# Interface mutations in a minibinder against molybdopterin synthase catalytic subunit 1

The target was molybdopterin synthase catalytic subunit 1 from Actinomycetes.

Target sequence: MTSDDPIRLLALRETPLSVDEVHRAVADDAAGGTVLFVGSVRDHDGPTVEGADRAAVTSLEYSAHPTAEAELRRVAADVVAEFPGCALAATHRLGRLAVGDLAVVVAVSAAHRGEAFAASRRLIDDLKRRVPIWKHQRFADGSEEWVGAGVGCSAPTAPVA

Starting binder sequence: DLDIKKVKTLKEFKDFVIKVLKKEGLPLDKYSIYQLFSKYISYLGSILRKEFKGKSDKEIKKILVKYFDELVEWVEKQ

Co-folded model of the target and the binder:
Amino acid sequence: MTSDDPIRLLALRETPLSVDEVHRAVADDAAGGTVLFVGSVRDHDGPTVEGADRAAVTSLEYSAHPTAEAELRRVAADVVAEFPGCALAATHRLGRLAVGDLAVVVAVSAAHRGEAFAASRRLIDDLKRRVPIWKHQRFADGSEEWVGAGVGCSAPTAPVA
Amino acid sequence: DLDIKKVKTLKEFKDFVIKVLKKEGLPLDKYSIYQLFSKYISYLGSILRKEFKGKSDKEIKKILVKYFDELVEWVEKQ
């Protein structure tokens, strides 16, 4: 077992995420570039049920499929295999969140910024495409909606004519 | 043509997903399923409203995980 694993931190957590923790996890004296991606809960969310104006979101909860941690590890493994020399960390929040809370924090460090950007894009894209996490939104009028966390990040279905 | 608004049952949803995957030339694998399931999960929740009634968030999660797993198994056998 090596302590120099390029996969520095992977976690699905029910506690608040820390940008500083994720940034420190990828620290490397040889790294000239580090990319951080921070996703936060917004006061409005993407597409909703058609119709009249939507009531404000009052509660948000992230849930993960039992395989989500294994898929996250597979995504991370694929990225480090494609981008040798990069180090990465990824954390995603589970459970109840408020507007402004951090939903996801990802970091990649590399010798040069081009590699850091490329690997971070792959990691973020594949995280959203492959790691099965869903969110449950409740609205002020008592209605509720389940939305996939990765909706809108991958190739769309064909438009309806 | 494929229209999610015509889907009223879980069986119809399974057929709908297969047809979308085939029409768009997408792989019949769990990742394509995750994308379509996630895209239409609010509509699926509408179909399942009576089954969700009176259940905790944890119980609803189990139901959704069960249907996701069944859909993946069914699609991967096609």

All structures and changes in binding were computed from a model of the interface rather than measured.

## The surface around target W134 and W146

The first variant carried L64→F in helix 3 of the binder, where leucine lay against target W146. The mutation was predicted to be beneficial and became part of the parent sequence, the leading design on which each new variant was built. Phenylalanine met the same tryptophan, and its longer reach probably filled the adjoining space more completely.

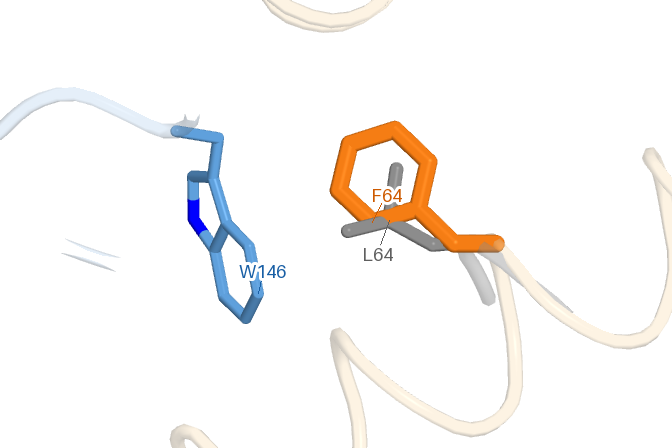
Binder L64→F beside target W146, with the old side chain in gray, the new one in orange and the target in blue. The close-ups each come from a single predicted structure, whose polar contacts are dashed; the text goes by what most predictions agree on, which may be fewer bonds.

In helix 2, S38→M replaced a serine that hydrogen-bonded to target W134 and, backbone to backbone, to G148. The predicted effect was neutral, so serine was retained. Methionine rested against target P132, W134 and G148, while binder Y34 lost its contacts with target R129 and V131. Added nonpolar packing may have roughly offset the lost hydrogen bonds.

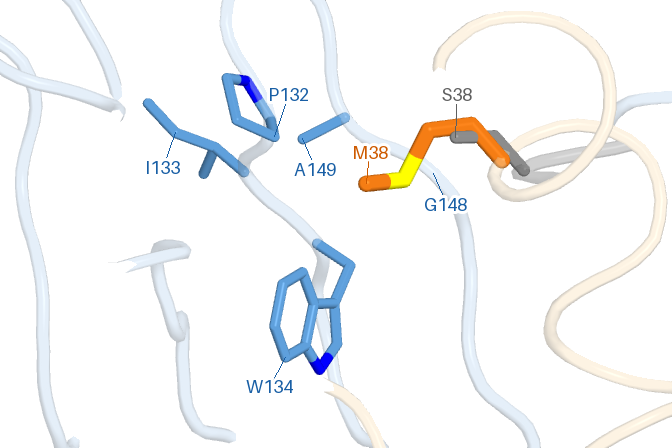
Binder S38→M among target P132, W134 and G148.

S38→M was then paired with Q35→W, which removed a glutamine that touched target R129 and hydrogen-bonded to its backbone. This combination was predicted to be deleterious and was set aside. The binder shifted, with W35 meeting target A155 and P156, and binder Y34 losing its hold on target I133 and W134. Since S38→M alone had been neutral, the bulky tryptophan was the likely cause, by itself or together with the methionine.

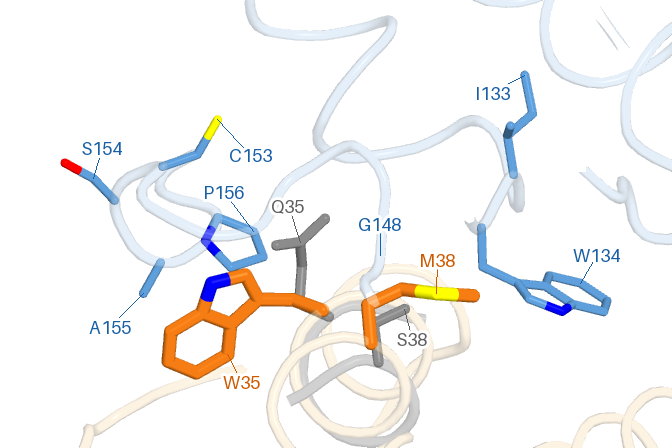
Binder Q35→W and S38→M, with target W134, G148, A155 and P156.

## Charged and aromatic side chains of helix 2

Binder K30 formed a salt bridge with target E71, although it also lay near the positive charge of target R74. Its mutation, K30→I, was predicted to be deleterious, and the lysine stayed. Isoleucine only grazed E71, suggesting that the salt bridge was worth more than any relief from repulsion.

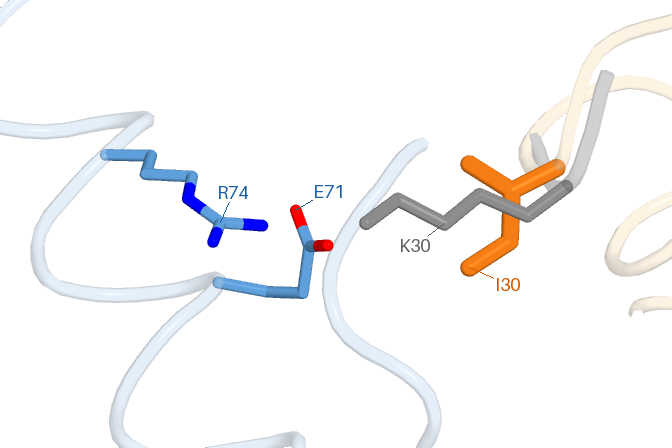
Binder K30→I near target E71 and R74.

Y34→F removed the hydroxyl from a binder tyrosine that lay across target R129, R130, V131, P132 and W134 and hydrogen-bonded to the backbone of V131 and I133. The prediction was deleterious, and the variant was dropped. Phenylalanine preserved most of the packing but lost both hydrogen bonds and the R130 contact, apparently with nothing to compensate in this setting.

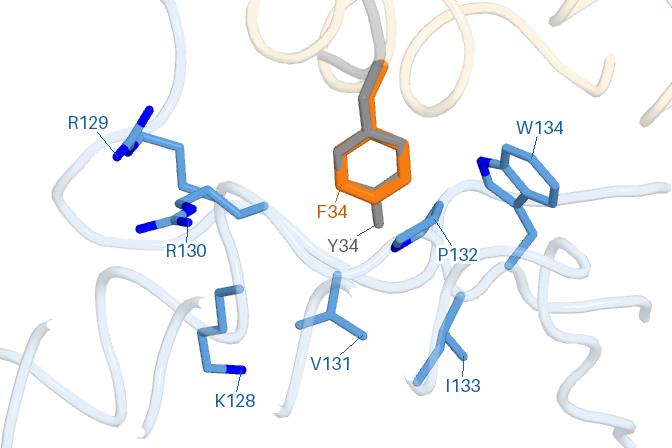
Binder Y34→F against the target segment from K128 to W134.

The next mutation, Y40→E, altered a binder tyrosine that merely brushed V160 and A161 at the target's C-terminus. It was predicted to be strongly deleterious and was not kept. Glutamate found no lasting partner, and the binder moved on the target. The faint original contacts did not explain so large an effect.

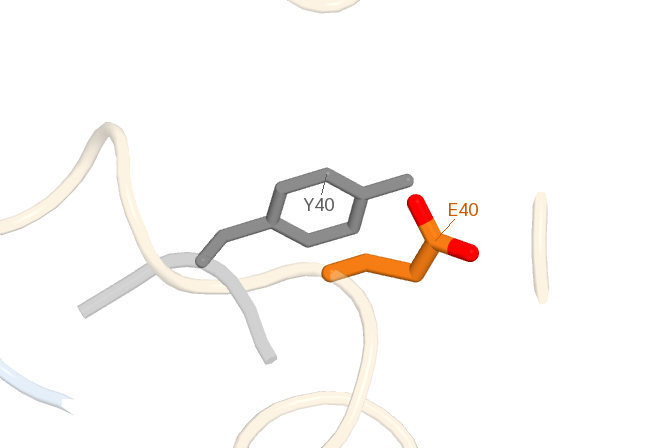
Binder Y40→E, with the old binder overlaid on the new pose and no target residue near enough to draw.

## Helix 3 and its neighbouring helix

K61→F replaced a helix 3 lysine that formed a salt bridge with target E61 and a hydrogen bond with target S63. Predicted to be beneficial, it joined F64 in the parent sequence. The ring settled against target S63, A64 and W134 as the binder repositioned. Binder R49 gained a salt bridge with target E144, while binder Q35 lost its hydrogen bond to target R129. Burying a nonpolar ring beside W134 plausibly outweighed the lost polar contacts, though the new placement may also have contributed.

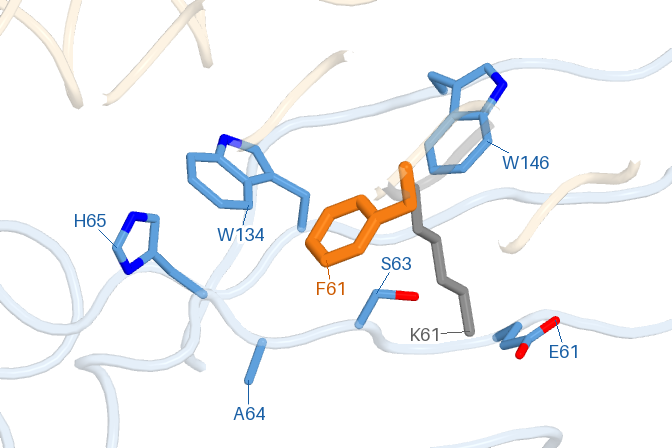
Binder K61→F with target E61, S63, A64 and W134.

The mutation I33→V shortened a helix 2 side chain that had no persistent contact with the target. Its predicted effect was neutral, leaving the parent sequence unchanged. Valine likewise stayed clear of the target, so the missing methyl group probably mattered little.

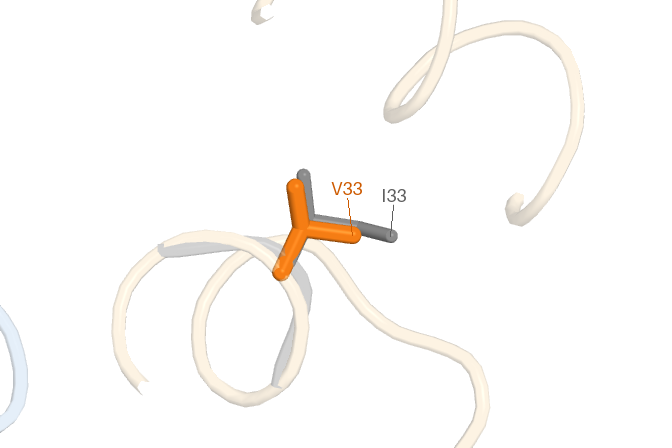
Binder I33→V, with no target residue close enough to show.

Back in helix 3, D69→Y exchanged an aspartate that hydrogen-bonded to target H65. A strongly deleterious effect was predicted, and aspartate was retained. Tyrosine leaned on H65 without reproducing the hydrogen bond, and the salt bridge between binder R49 and target E144 disappeared. A compact carboxylate seemed to suit this histidine much better than a large ring.

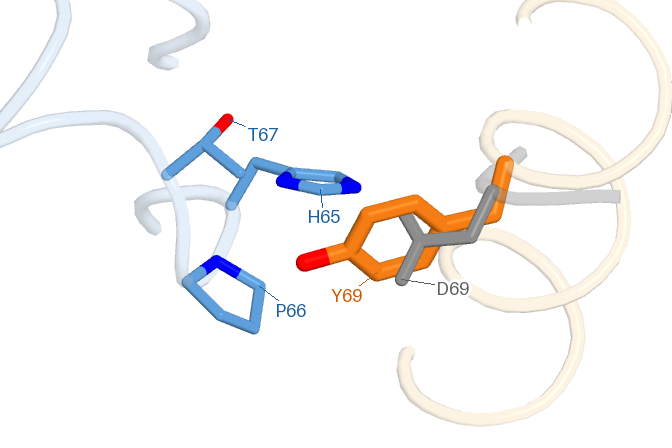
Binder D69→Y beside target H65, P66 and T67.

## The target strand from E144 to G148

One variant combined I41→A and G45→V, a turn apart in helix 2. The isoleucine had contacted target W134, W146 and V147, whereas the glycine scarcely reached W146. Together the mutations were predicted to be beneficial, and both were carried forward. A41 and V45 each touched target W146, and backbone hydrogen bonds formed from binder F37, S38 and S42 to target W134, G148 and W146, respectively, although S38 gave up its bond to W134. Moving bulk along the helix may have let it sit closer to the strand, but neither mutation was tested alone.

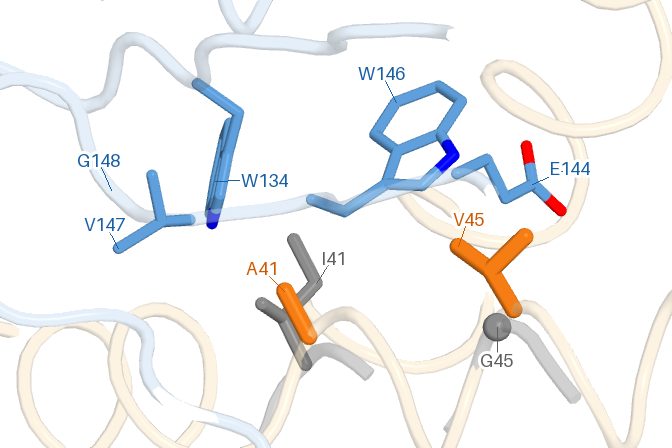
Binder I41→A and G45→V with target W134, W146, V147 and G148.

S38→P was next combined with the reversion V45→G. In the parent sequence, the serine shared a backbone hydrogen bond with target G148, and the valine rested on target W146. The pair was predicted to be strongly deleterious and was discarded. Proline touched G148 without the hydrogen bond, glycine hardly met W146, and the binder shifted, separating its Y34 from target I133 and W134. Proline lacks an amide hydrogen, and both residues tend to destabilize helices, so either could have been responsible.

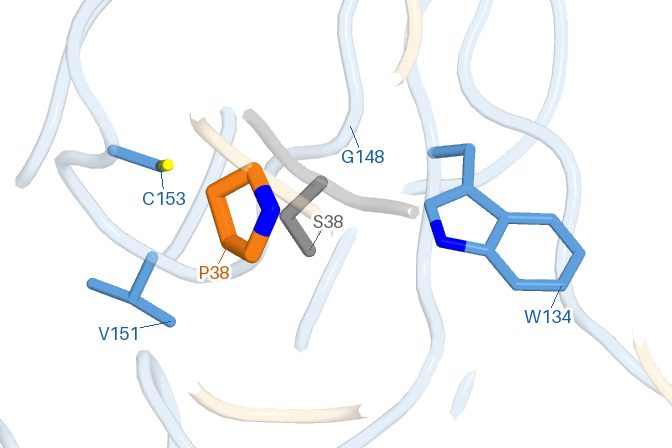
Binder S38→P near target W134, G148, V151 and C153.

## The charged edge and the aromatic centre

Binder Y31 hydrogen-bonded to target E71 and lay against both E71 and R130. For Y31→P the prediction was neutral, and the parent sequence stood. Proline kept only the R130 contact, while binder K30 and Y34 gained hydrogen bonds to target T67 and the A149 backbone, respectively. These may have compensated, and proline is generally easier to accommodate near the start of a helix.

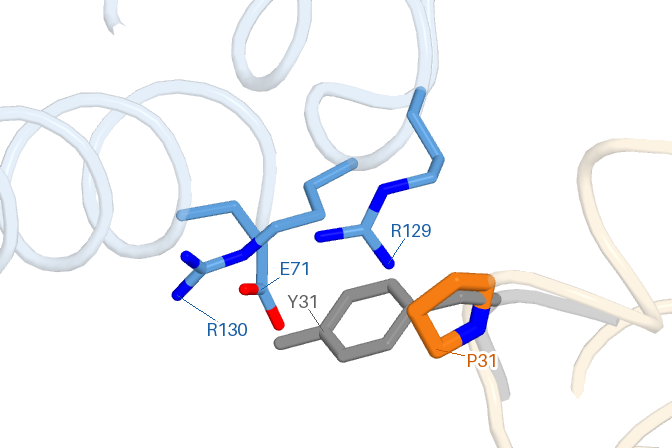
Binder Y31→P with target E71, R129 and R130.

F64→M changed the binder phenylalanine that by now lay against target W134. The mutation was predicted to be neutral and was not adopted. Methionine reached the same tryptophan. Taken with the earlier advantage over leucine, this suggested that hydrophobic reach mattered more here than aromaticity.

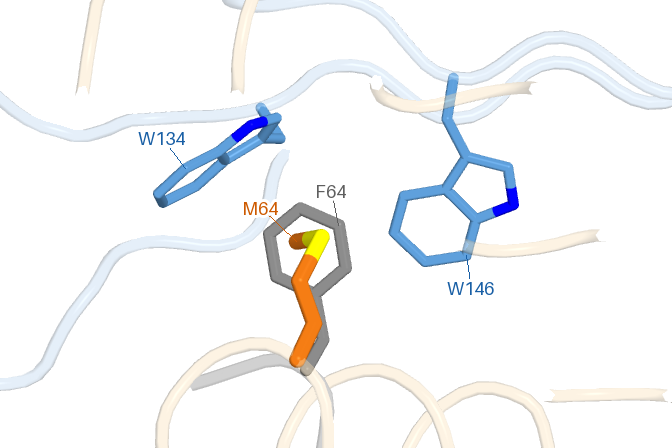
Binder F64→M beside target W134 and W146.

With Y31→D, an acid took the place of the binder tyrosine that contacted target E71 and R130. The variant was neutral in the prediction, so tyrosine remained. Aspartate lost E71 but still touched R130 and formed a salt bridge with target R129. The tolerance of both proline and aspartate implied that the tyrosine's bond to E71 was dispensable.

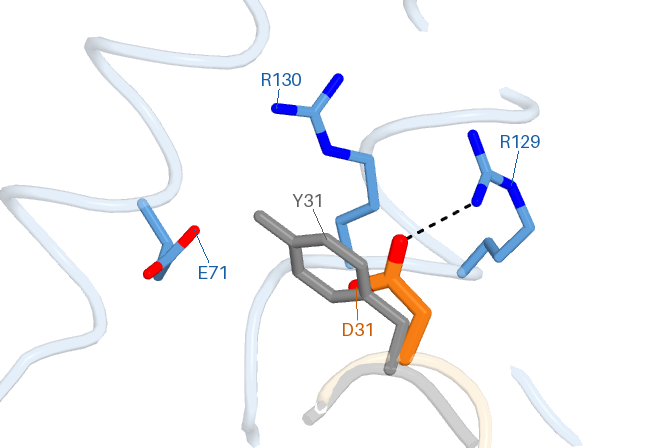
Binder Y31→D with target E71, R129 and R130.

Y34→F was tested again in the updated parent sequence, where the tyrosine contacted target R129, V131, P132 and W134 and still bonded to the V131 and I133 backbone. This time it was predicted to be neutral, and it was not carried forward. Phenylalanine again lost the hydrogen bonds, but it now gained a contact with target R130, where previously it had lost one. The value of the hydroxyl therefore appeared to depend on the surrounding packing.

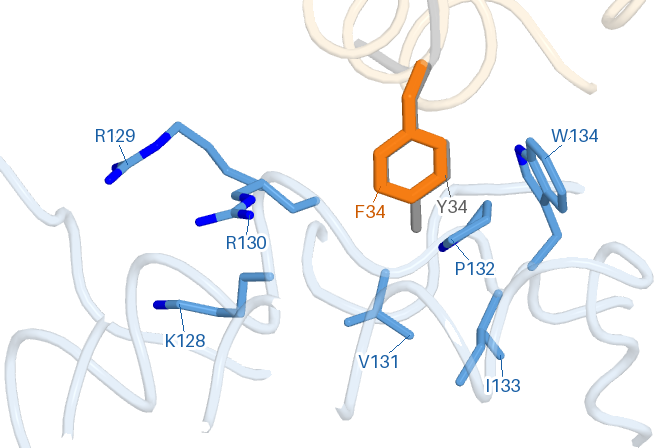
Binder Y34→F alongside target R129, R130, V131, I133 and W134.

F61→R returned a positive charge to a binder position whose ring touched target S63, A64, W134 and W146. The predicted effect was deleterious, and phenylalanine was kept. Arginine formed a salt bridge with target E61 and contacted H136 and W146, but left S63, A64 and W134. As with lysine, pairing with E61 seemed a poor substitute for covering the surface beside W134.

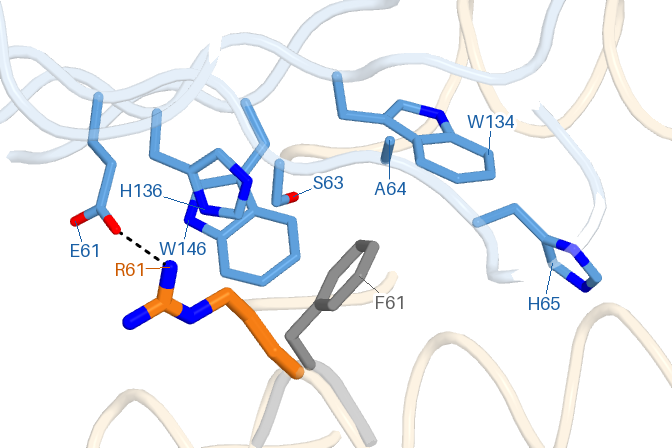
Binder F61→R among target E61, S63, A64, W134, H136 and W146.

## The flanks of the tryptophan surface

In helix 2, Y43→S removed a ring that had no stable partner on the target. This was predicted to be neutral, and the parent sequence was unaltered. Serine made no lasting contact either, consistent with a position outside the interface.

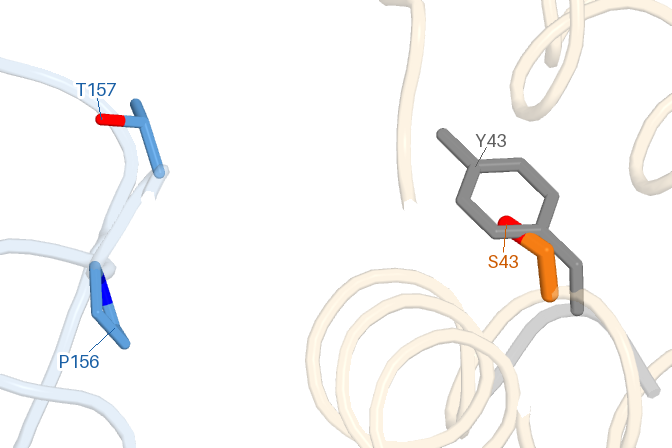
Binder Y43→S with target P156 and T157.

D69→Y was repeated with A41 and V45 in place, the binder aspartate still hydrogen-bonding to target H65. The mutation was again predicted to be strongly deleterious and was rejected. Tyrosine touched H65 without bonding to it, and binder F37, R49 and F61 lost contacts with target W134, E144 and A64, respectively. The same result in two backgrounds supported a preference for a small polar partner at this histidine.

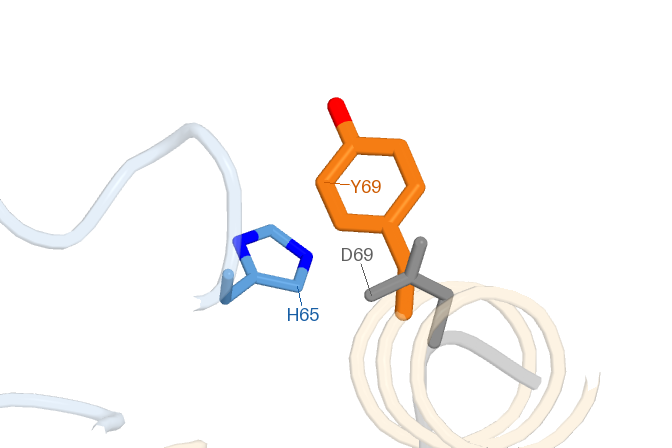
Binder D69→Y next to target H65.

V45→M lengthened a binder side chain that rested on target W146. The prediction was neutral, and valine stayed. Methionine maintained that contact, while binder R49 lost its packing against target E144. Valine apparently already supplied the useful nonpolar surface at this position.

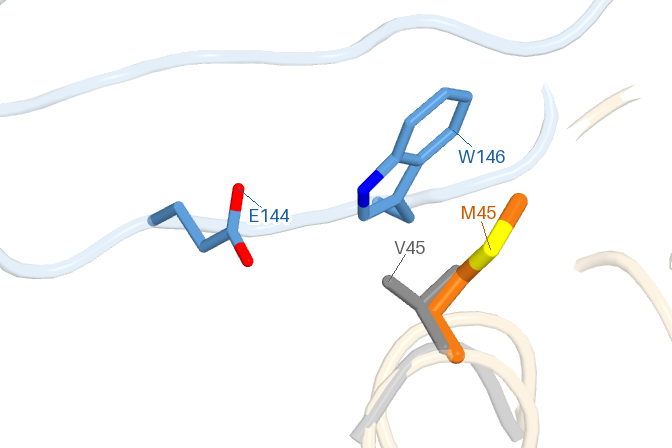
Binder V45→M with target E144 and W146.

## The interface as a whole

The best design carried I41→A, G45→V, K61→F and L64→F. Relative to the starting binder, this set was predicted to be strongly beneficial, and the interface was modelled with confidence.

Final binder sequence: DLDIKKVKTLKEFKDFVIKVLKKEGLPLDKYSIYQLFSKYASYLVSILRKEFKGKSDKEIFKIFVKYFDELVEWVEKQ

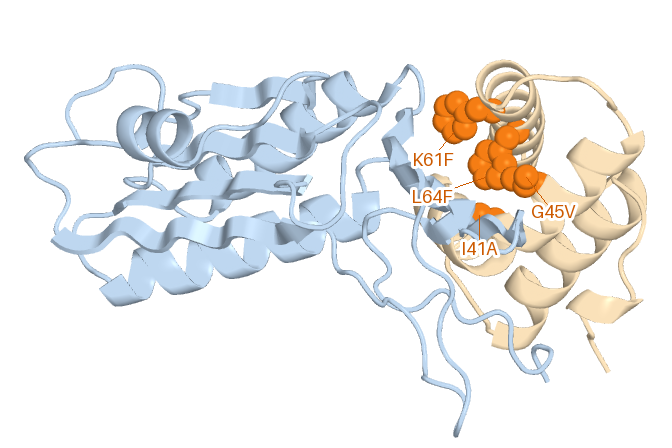
The final complex, with the target in pale blue, the binder in pale orange and side chains that differ from the start as orange spheres.

The predictions favored a binder that covered target W134 and W146 with nonpolar side chains from two helices. On helix 3, this meant phenylalanine at position 61 and a long hydrophobic residue, phenylalanine or methionine, at 64. Binder V65 and F68 extended the packing to target H65 but were never varied. On helix 2, the favored arrangement paired a small residue at 41 with valine or methionine at 45, alongside backbone hydrogen bonds to the target strand. An aromatic ring at binder position 34 covered the target segment from R129 to W134, with tyrosine the safer choice.

Around this centre, the predictions favored binder D69 opposite target H65 and binder K30 opposite target E71. Binder R49 and D57 added salt bridges to target E144 and R138, though their importance was untested, and binder positions 31, 33 and 43 tolerated the replacements tried. The binder changes to avoid were a positive charge at 61, isoleucine at 30 and tryptophan at 35 alongside methionine at 38, and above all tyrosine at 69, glutamate at 40, and proline at 38 combined with glycine at 45.